# Mutating a nanobody against a DUF2093 protein

The target, a DUF2093 domain-containing protein from Alphaproteobacteria: MNSNLEKCAVIELYHGQFKIIEPGDYVLCSITKEKIPLEDLKYWNVDLQEIYSGPDVALKRYKEINEI

The starting binder, a nanobody: QVQLQESGGGLVQAGGSLTLSCAVSGLTFRTYAIGWFRQAPGKEREFVAAIISLTGRTYYTDSVKGRFTISRDNAKNTVFLQMNSLKPEDTAVYYCAAVRIGGGGRVDGDGDYDYWGQGTQVTVSS

A model of the two together, with the target as the first chain:
Amino acid sequence: MNSNLEKCAVIELYHGQFKIIEPGDYVLCSITKEKIPLEDLKYWNVDLQEIYSGPDVALKRYKEINEI
Amino acid sequence: QVQLQESGGGLVQAGGSLTLSCAVSGLTFRTYAIGWFRQAPGKEREFVAAIISLTGRTYYTDSVKGRFTISRDNAKNTVFLQMNSLKPEDTAVYYCAAVRIGGGGRVDGDGDYDYWGQGTQVTVSS
Repeated sequence: MNSNLEKCAVIELYHGQFKIIEPGDYVLCSITKEKIPLEDLKYWNVDLQEIYSGPDVALKRYKEINEI
Repeated sequence: QVQLQESGGGLVQAGGSLTLSCAVSGLTFRTYAIGWFRQAPGKEREFVAAIISLTGRTYYTDSVKGRFTISRDNAKNTVFLQMNSLKPEDTAVYYCAAVRIGGGGRVDGDGDYDYWGQGTQVTVSS
């Protein structure tokens, strides 16, 4: 259970899936810098290749990017 | 060794145009976004534009939308910033920078960018 999050992965983001380019235990939220274990990653922006820790962060960033 | 080299800066009249280039070496271009930032005297460095190498998506700060275009030549690992309709407030040192995508970088946040060029001066006279 306790995450041994020692190595940041590098991933490519696609609609519906991501691909591991450099192996690791976690990625960082692009906005909050929170560590996100790869098994928990659910929210991202494909076009900008940004990673989000949750739906509230993703929505706020979506509004920023689209000037809403 | 990662290197970013800007070129193309200079003196230009208001309303004029200028193209900046950023030659990138020593990194896997596909896994990075390339951004342009600028710093005017006495001001904090600010985001201008970025292009995500993987997707080709561009993103601009509001003050340059419609006037500046960022583009890339992946075959030559070079990114360009075409600046049209230049204004005196565009006067600054322009930096290109690289941030690793897919690991948590924010495309418009200068604190997230890992590698920086030395900068090229753009001066827009009125």

The site spans target strands (V10–E12, V27–C29), loops (S30–I31, V46–I51) and a helical patch (R61, E64, I65). Numbering is sequential along each chain, not by an antibody scheme.

Every structure and binding effect here is predicted rather than measured. All mutations are in the binder, and each mutant is built from and compared with the reference, the best design so far.

## 1. G103T and R106Y

Q: In CDR3, G103 grazes target C8, A9 and L28. R106 packs against target I31 and R61 and forms a salt bridge with E64. What do G103T and R106Y do?

A: The pair is predicted to destabilize the complex severely. No reliable pose emerges, so neither mutation can be singled out.

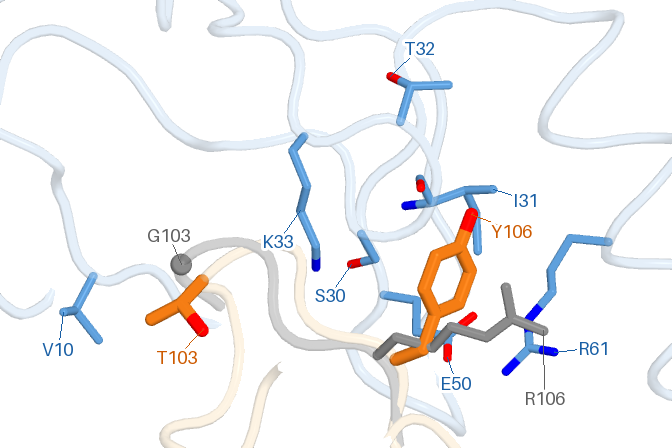
R106Y and G103T are overlaid on the earlier pose near target V10, I31 and R61, with old side chains gray, new ones orange and target residues blue. Each close-up shows one of several predicted models, with close polar atoms joined by dashes; the text counts only contacts that most of the models share.

## 2. R100F and G102F

Q: R100 rests on target V10, and G102 makes a backbone-to-backbone hydrogen bond with target I11. How do R100F and G102F fare?

A: They bring a large predicted loss, and the binder cannot be placed confidently. Two aromatic rings may crowd CDR3 against the target strand.

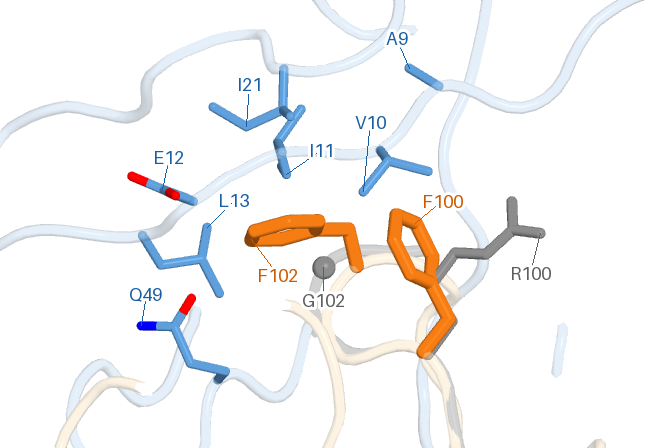
G102F and R100F are overlaid on the earlier pose near target V10, I11 and Q49.

## 3. R106K

Q: R106 lies against target I31 and the like-charged R61 while pairing with E64. What happens with R106K?

A: The mutation is predicted to be neutral. Lysine keeps the packing but loses the salt bridge, suggesting that a long, flexible, positive side chain suffices without that pairing.

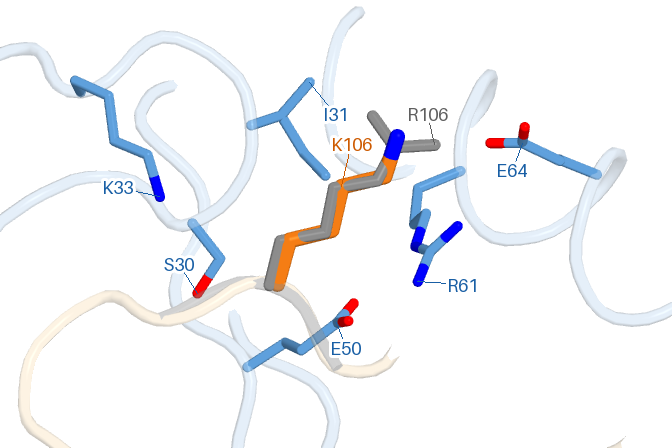
R106K is shown with target I31, R61 and E64.

## 4. G103S

Q: G103 only brushes target C8, A9 and L28. What does G103S change?

A: It is predicted to boost binding and becomes the reference. S103 packs against target V10, and its backbone hydrogen-bonds to that of L28. A small side chain probably fills spare room and steadies the loop.

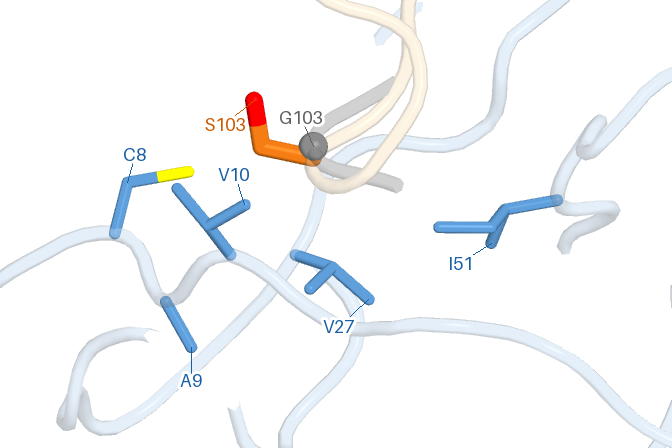
G103S is shown with target A9, V10 and V27.

## 5. R106K with S103 present

Q: R106 now touches target I31, sits near R61 and still pairs with E64. How does R106K fare here?

A: Predicted binding is about unchanged, so R106 stays. K106 packs on target I31 and R61 without the salt bridge, and binder V107 gains contact with target L48. The added packing may offset the lost pairing.

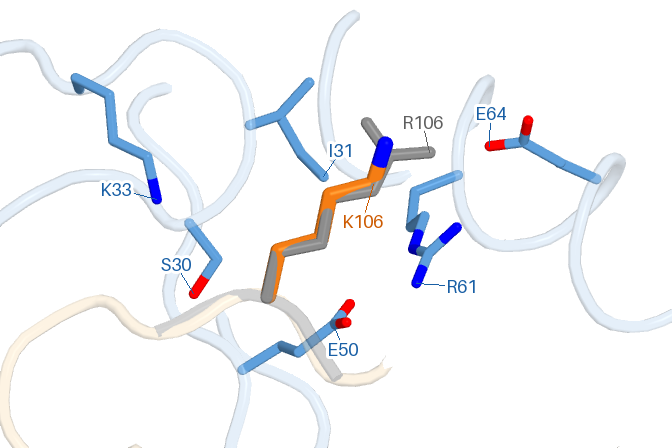
R106K is shown beside target I31, R61 and E64.

## 6. I52M and R106S

Q: I52 in CDR2 packs against target L48 and Q49, while R106 contacts target I31 and E64. What follows from I52M with R106S?

A: The combination is computed to be highly unfavorable and yields no trustworthy pose. Serine may be too short to reach target I31, or methionine may fit less snugly than isoleucine.

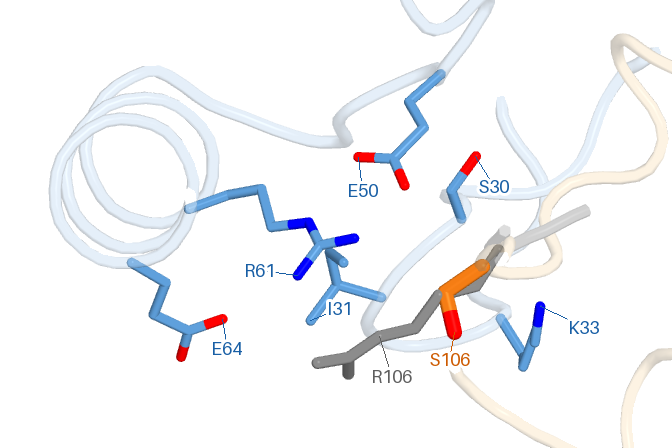
R106S is overlaid on the earlier pose near target I31, R61 and E64.

## 7. I52T and Y59T

Q: I52 meets target L48 and Q49, and Y59, also in CDR2, leans on target I65. What about I52T with Y59T?

A: Together they are predicted to diminish binding sharply, leaving the binding geometry uncertain. Both shrink side chains, plausibly removing cover from the target's hydrophobic L48 and I65.

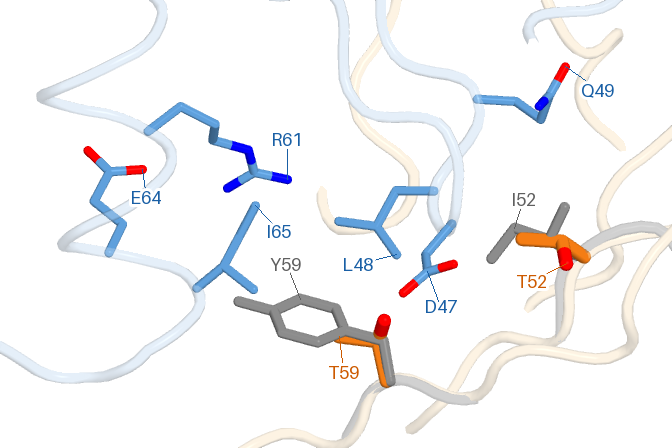
I52T and Y59T are overlaid on the earlier pose near target L48, Q49 and I65.

## 8. L54N

Q: L54 in CDR2 packs against two polar target residues, E12 and Q49. What is the effect of L54N?

A: It is predicted to be deleterious, although N54 keeps both contacts and hydrogen-bonds to each. Those bonds may not repay the cost of shedding water, whereas leucine can cover the nonpolar stems of these side chains.

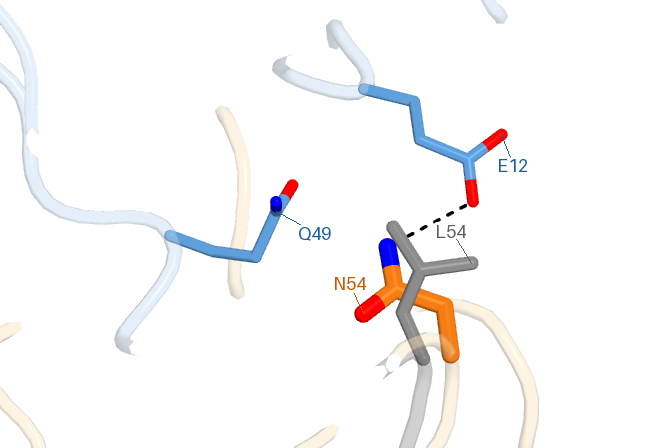
L54N is shown with target E12 and Q49.

## 9. D108W

Q: D108 in CDR3 forms a salt bridge with target R61 but lies near the like-charged E50. How does D108W fare?

A: The result is a large predicted loss. W108 packs on target I31 and R61, but the salt bridge is gone. Binder Y59 trades target I65 for a hydrogen bond to E50, and binder G105 loses its bond to target S30. Lost charge and added bulk probably both disturb the interface.

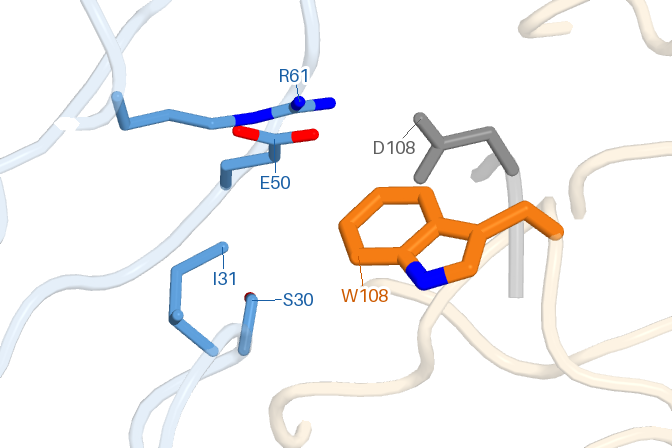
D108W is shown with target I31, E50 and R61.

## 10. I52Y and R100I

Q: I52 sits against target L48 and Q49. In this reference, R100 touches target V10 and forms a salt bridge with E22. What do I52Y and R100I do?

A: They are predicted to destabilize the complex greatly, and no dependable pose is found. Tyrosine may be too large, and isoleucine cannot pair with target E22, but the two effects cannot be separated.

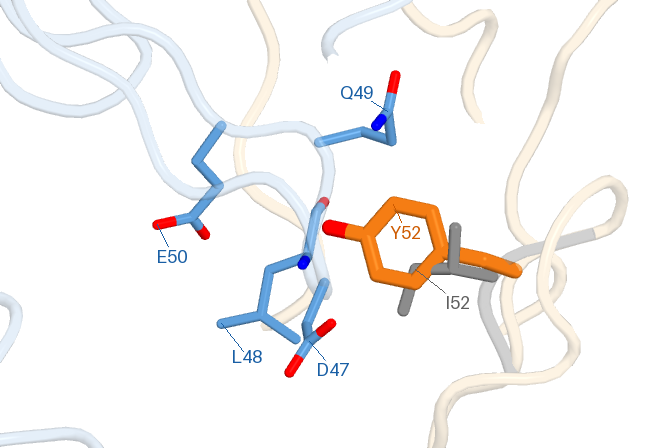
I52Y is overlaid on the earlier pose near target L48 and Q49.

## 11. R106Y

Q: R106 spans target I31 and E64, close to R61. What does R106Y do alone?

A: It is computed to be strongly unfavorable, with no convincing placement of the binder. Since lysine is tolerated, the ring's rigid shape or missing charge is the likely cause. This mutation could account for mutant 1, leaving G103T unresolved.

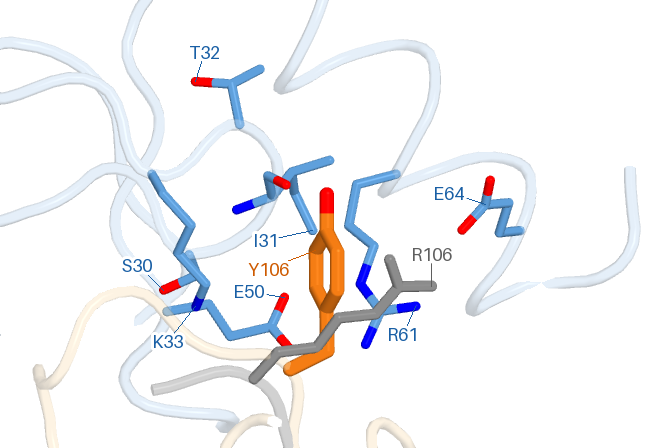
R106Y is overlaid on the earlier pose near target I31, R61 and E64.

## 12. T31P and G102F

Q: T31 in CDR1 touches target V10, and G102 bonds to the backbone of target I11. How do T31P and G102F fare?

A: The pair is predicted to diminish binding. P31 makes no lasting target contact, and F102 packs on target Q49 but loses the I11 bond. Binder R100 and I101 also lose packing, despite new contacts from S103 and V107. The ring may displace CDR3, though proline could contribute.

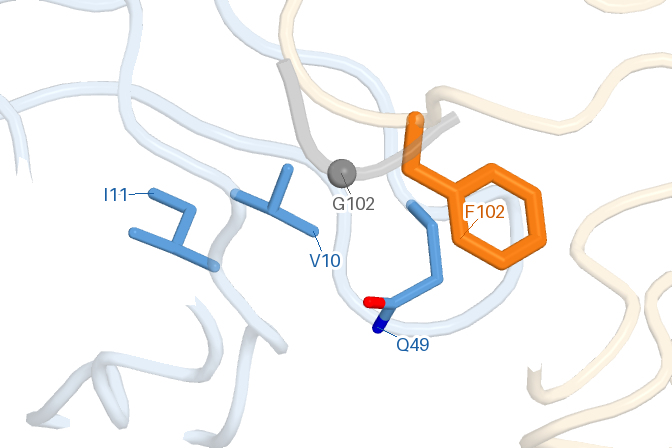
G102F is shown with target V10, I11 and Q49.

## 13. G105R

Q: G105 in CDR3 hydrogen-bonds through its backbone to target S30. What comes of G105R?

A: A predicted gain makes this mutant the reference. R105 keeps the backbone bond and adds no side-chain contact. Binder V107 picks up target L48, while binder R100 leaves target V10. These contacts do not readily explain the gain; replacing glycine may stiffen the loop.

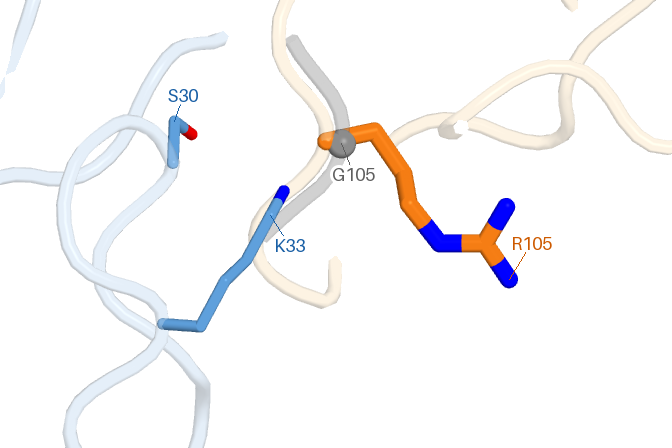
G105R is shown with target S30 and K33.

## 14. R57S and V107I

Q: R57 in CDR2 packs and forms a salt bridge with target D47. V107 touches target L48 and bonds through its backbone to E50. What do R57S and V107I do?

A: They are predicted to stabilize the complex, and both enter the reference. S57 hydrogen-bonds to the side chain and backbone of target D47, and binder T55 reaches target V46. I107 keeps valine's contacts and adds packing on target E50. Either mutation could be responsible, perhaps through a closer fit to this loop.

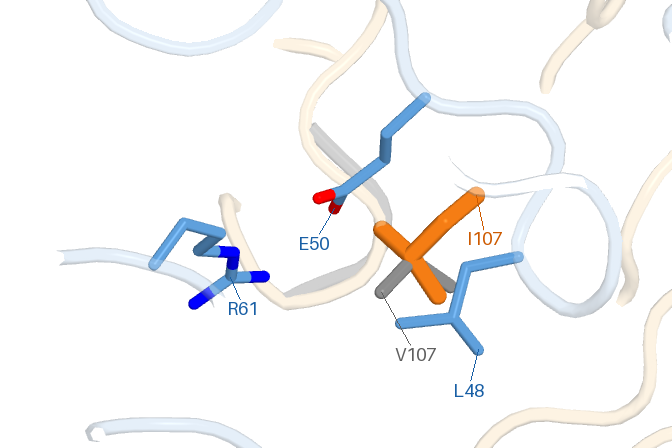
V107I is shown with target L48, E50 and R61.

## 15. Y59F and G102N

Q: Y59 now packs against target L48 and I65, and G102 retains its backbone bond to target I11. What happens with Y59F and G102N?

A: The mutant is predicted to be highly deleterious. F59 only grazes target I65. N102 hydrogen-bonds to target I11 and Q49 and packs on L13, Q49 and I51, but the backbone pairings of binder positions 102 and 103 disappear. A side chain at 102 may push the loop out of place, though Y59F may share the blame.

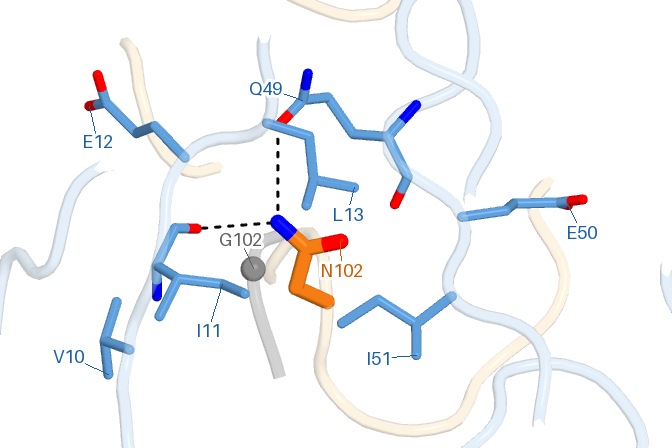
G102N is shown with target I11, L13, Q49 and I51.

## 16. L54I

Q: L54 still lies against target E12 and Q49. What does L54I change?

A: The swap is predicted to be neutral, so L54 stays. Isoleucine keeps both contacts, although binder T55 loses target V46 and binder S57 loses its bond to the side chain of target D47. Nonpolar character seems to matter more here than branching.

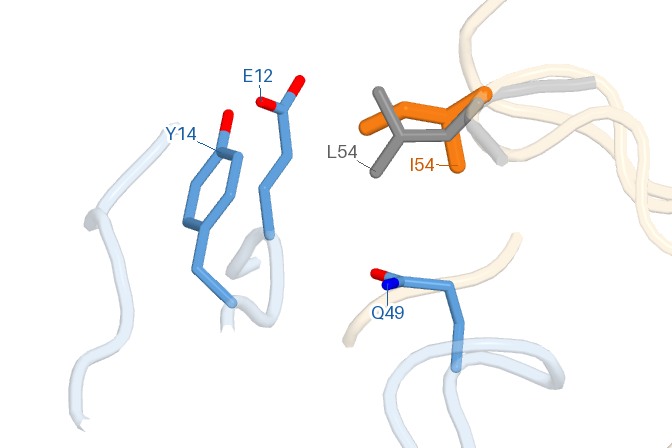
L54I is shown with target E12, Y14 and Q49.

## The final design

Mutant 14 is the best overall, carrying R57S, G103S, G105R and V107I. It has a confidently modelled interface and a large predicted gain over the start.

Its sequence: QVQLQESGGGLVQAGGSLTLSCAVSGLTFRTYAIGWFRQAPGKEREFVAAIISLTGSTYYTDSVKGRFTISRDNAKNTVFLQMNSLKPEDTAVYYCAAVRIGSGRRIDGDGDYDYWGQGTQVTVSS

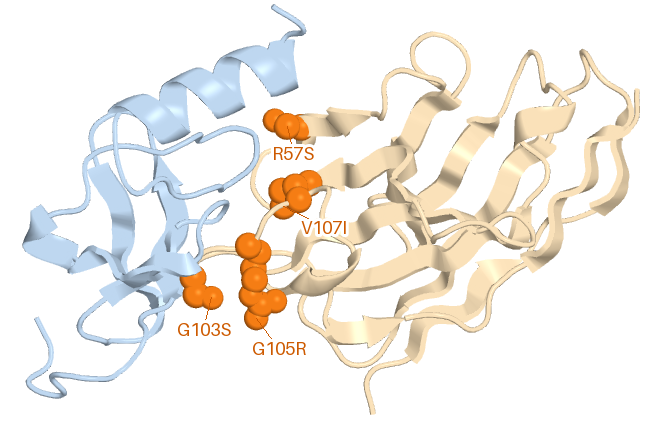
The final complex shows the target in pale blue, the binder in pale orange and side chains that differ from the start as orange spheres.

## What this target wants

The predictions favor a CDR3 whose backbone at positions 102–105 and 107 hydrogen-bonds to target I11, L28, K33, S30 and E50. They favor glycine at 102, serine at 103 and arginine at 105. Binder position 106 suits a long, flexible, positive side chain beside target I31, and 108 suits aspartate facing target R61.

In CDR2, they favor leucine or isoleucine at 54, over target E12 and Q49. Binder S57 and I107 are supported as a pair, flanking the target's D47–E50 stretch. Binder I52, Y59 and R100 appear worth keeping, though each is changed only in double mutants.

The predictions disfavor tyrosine at 106, tryptophan at 108, asparagine at 54 and, less certainly, added bulk at 102. New side-chain contacts do not ensure a predicted gain, especially when existing backbone bonds are lost.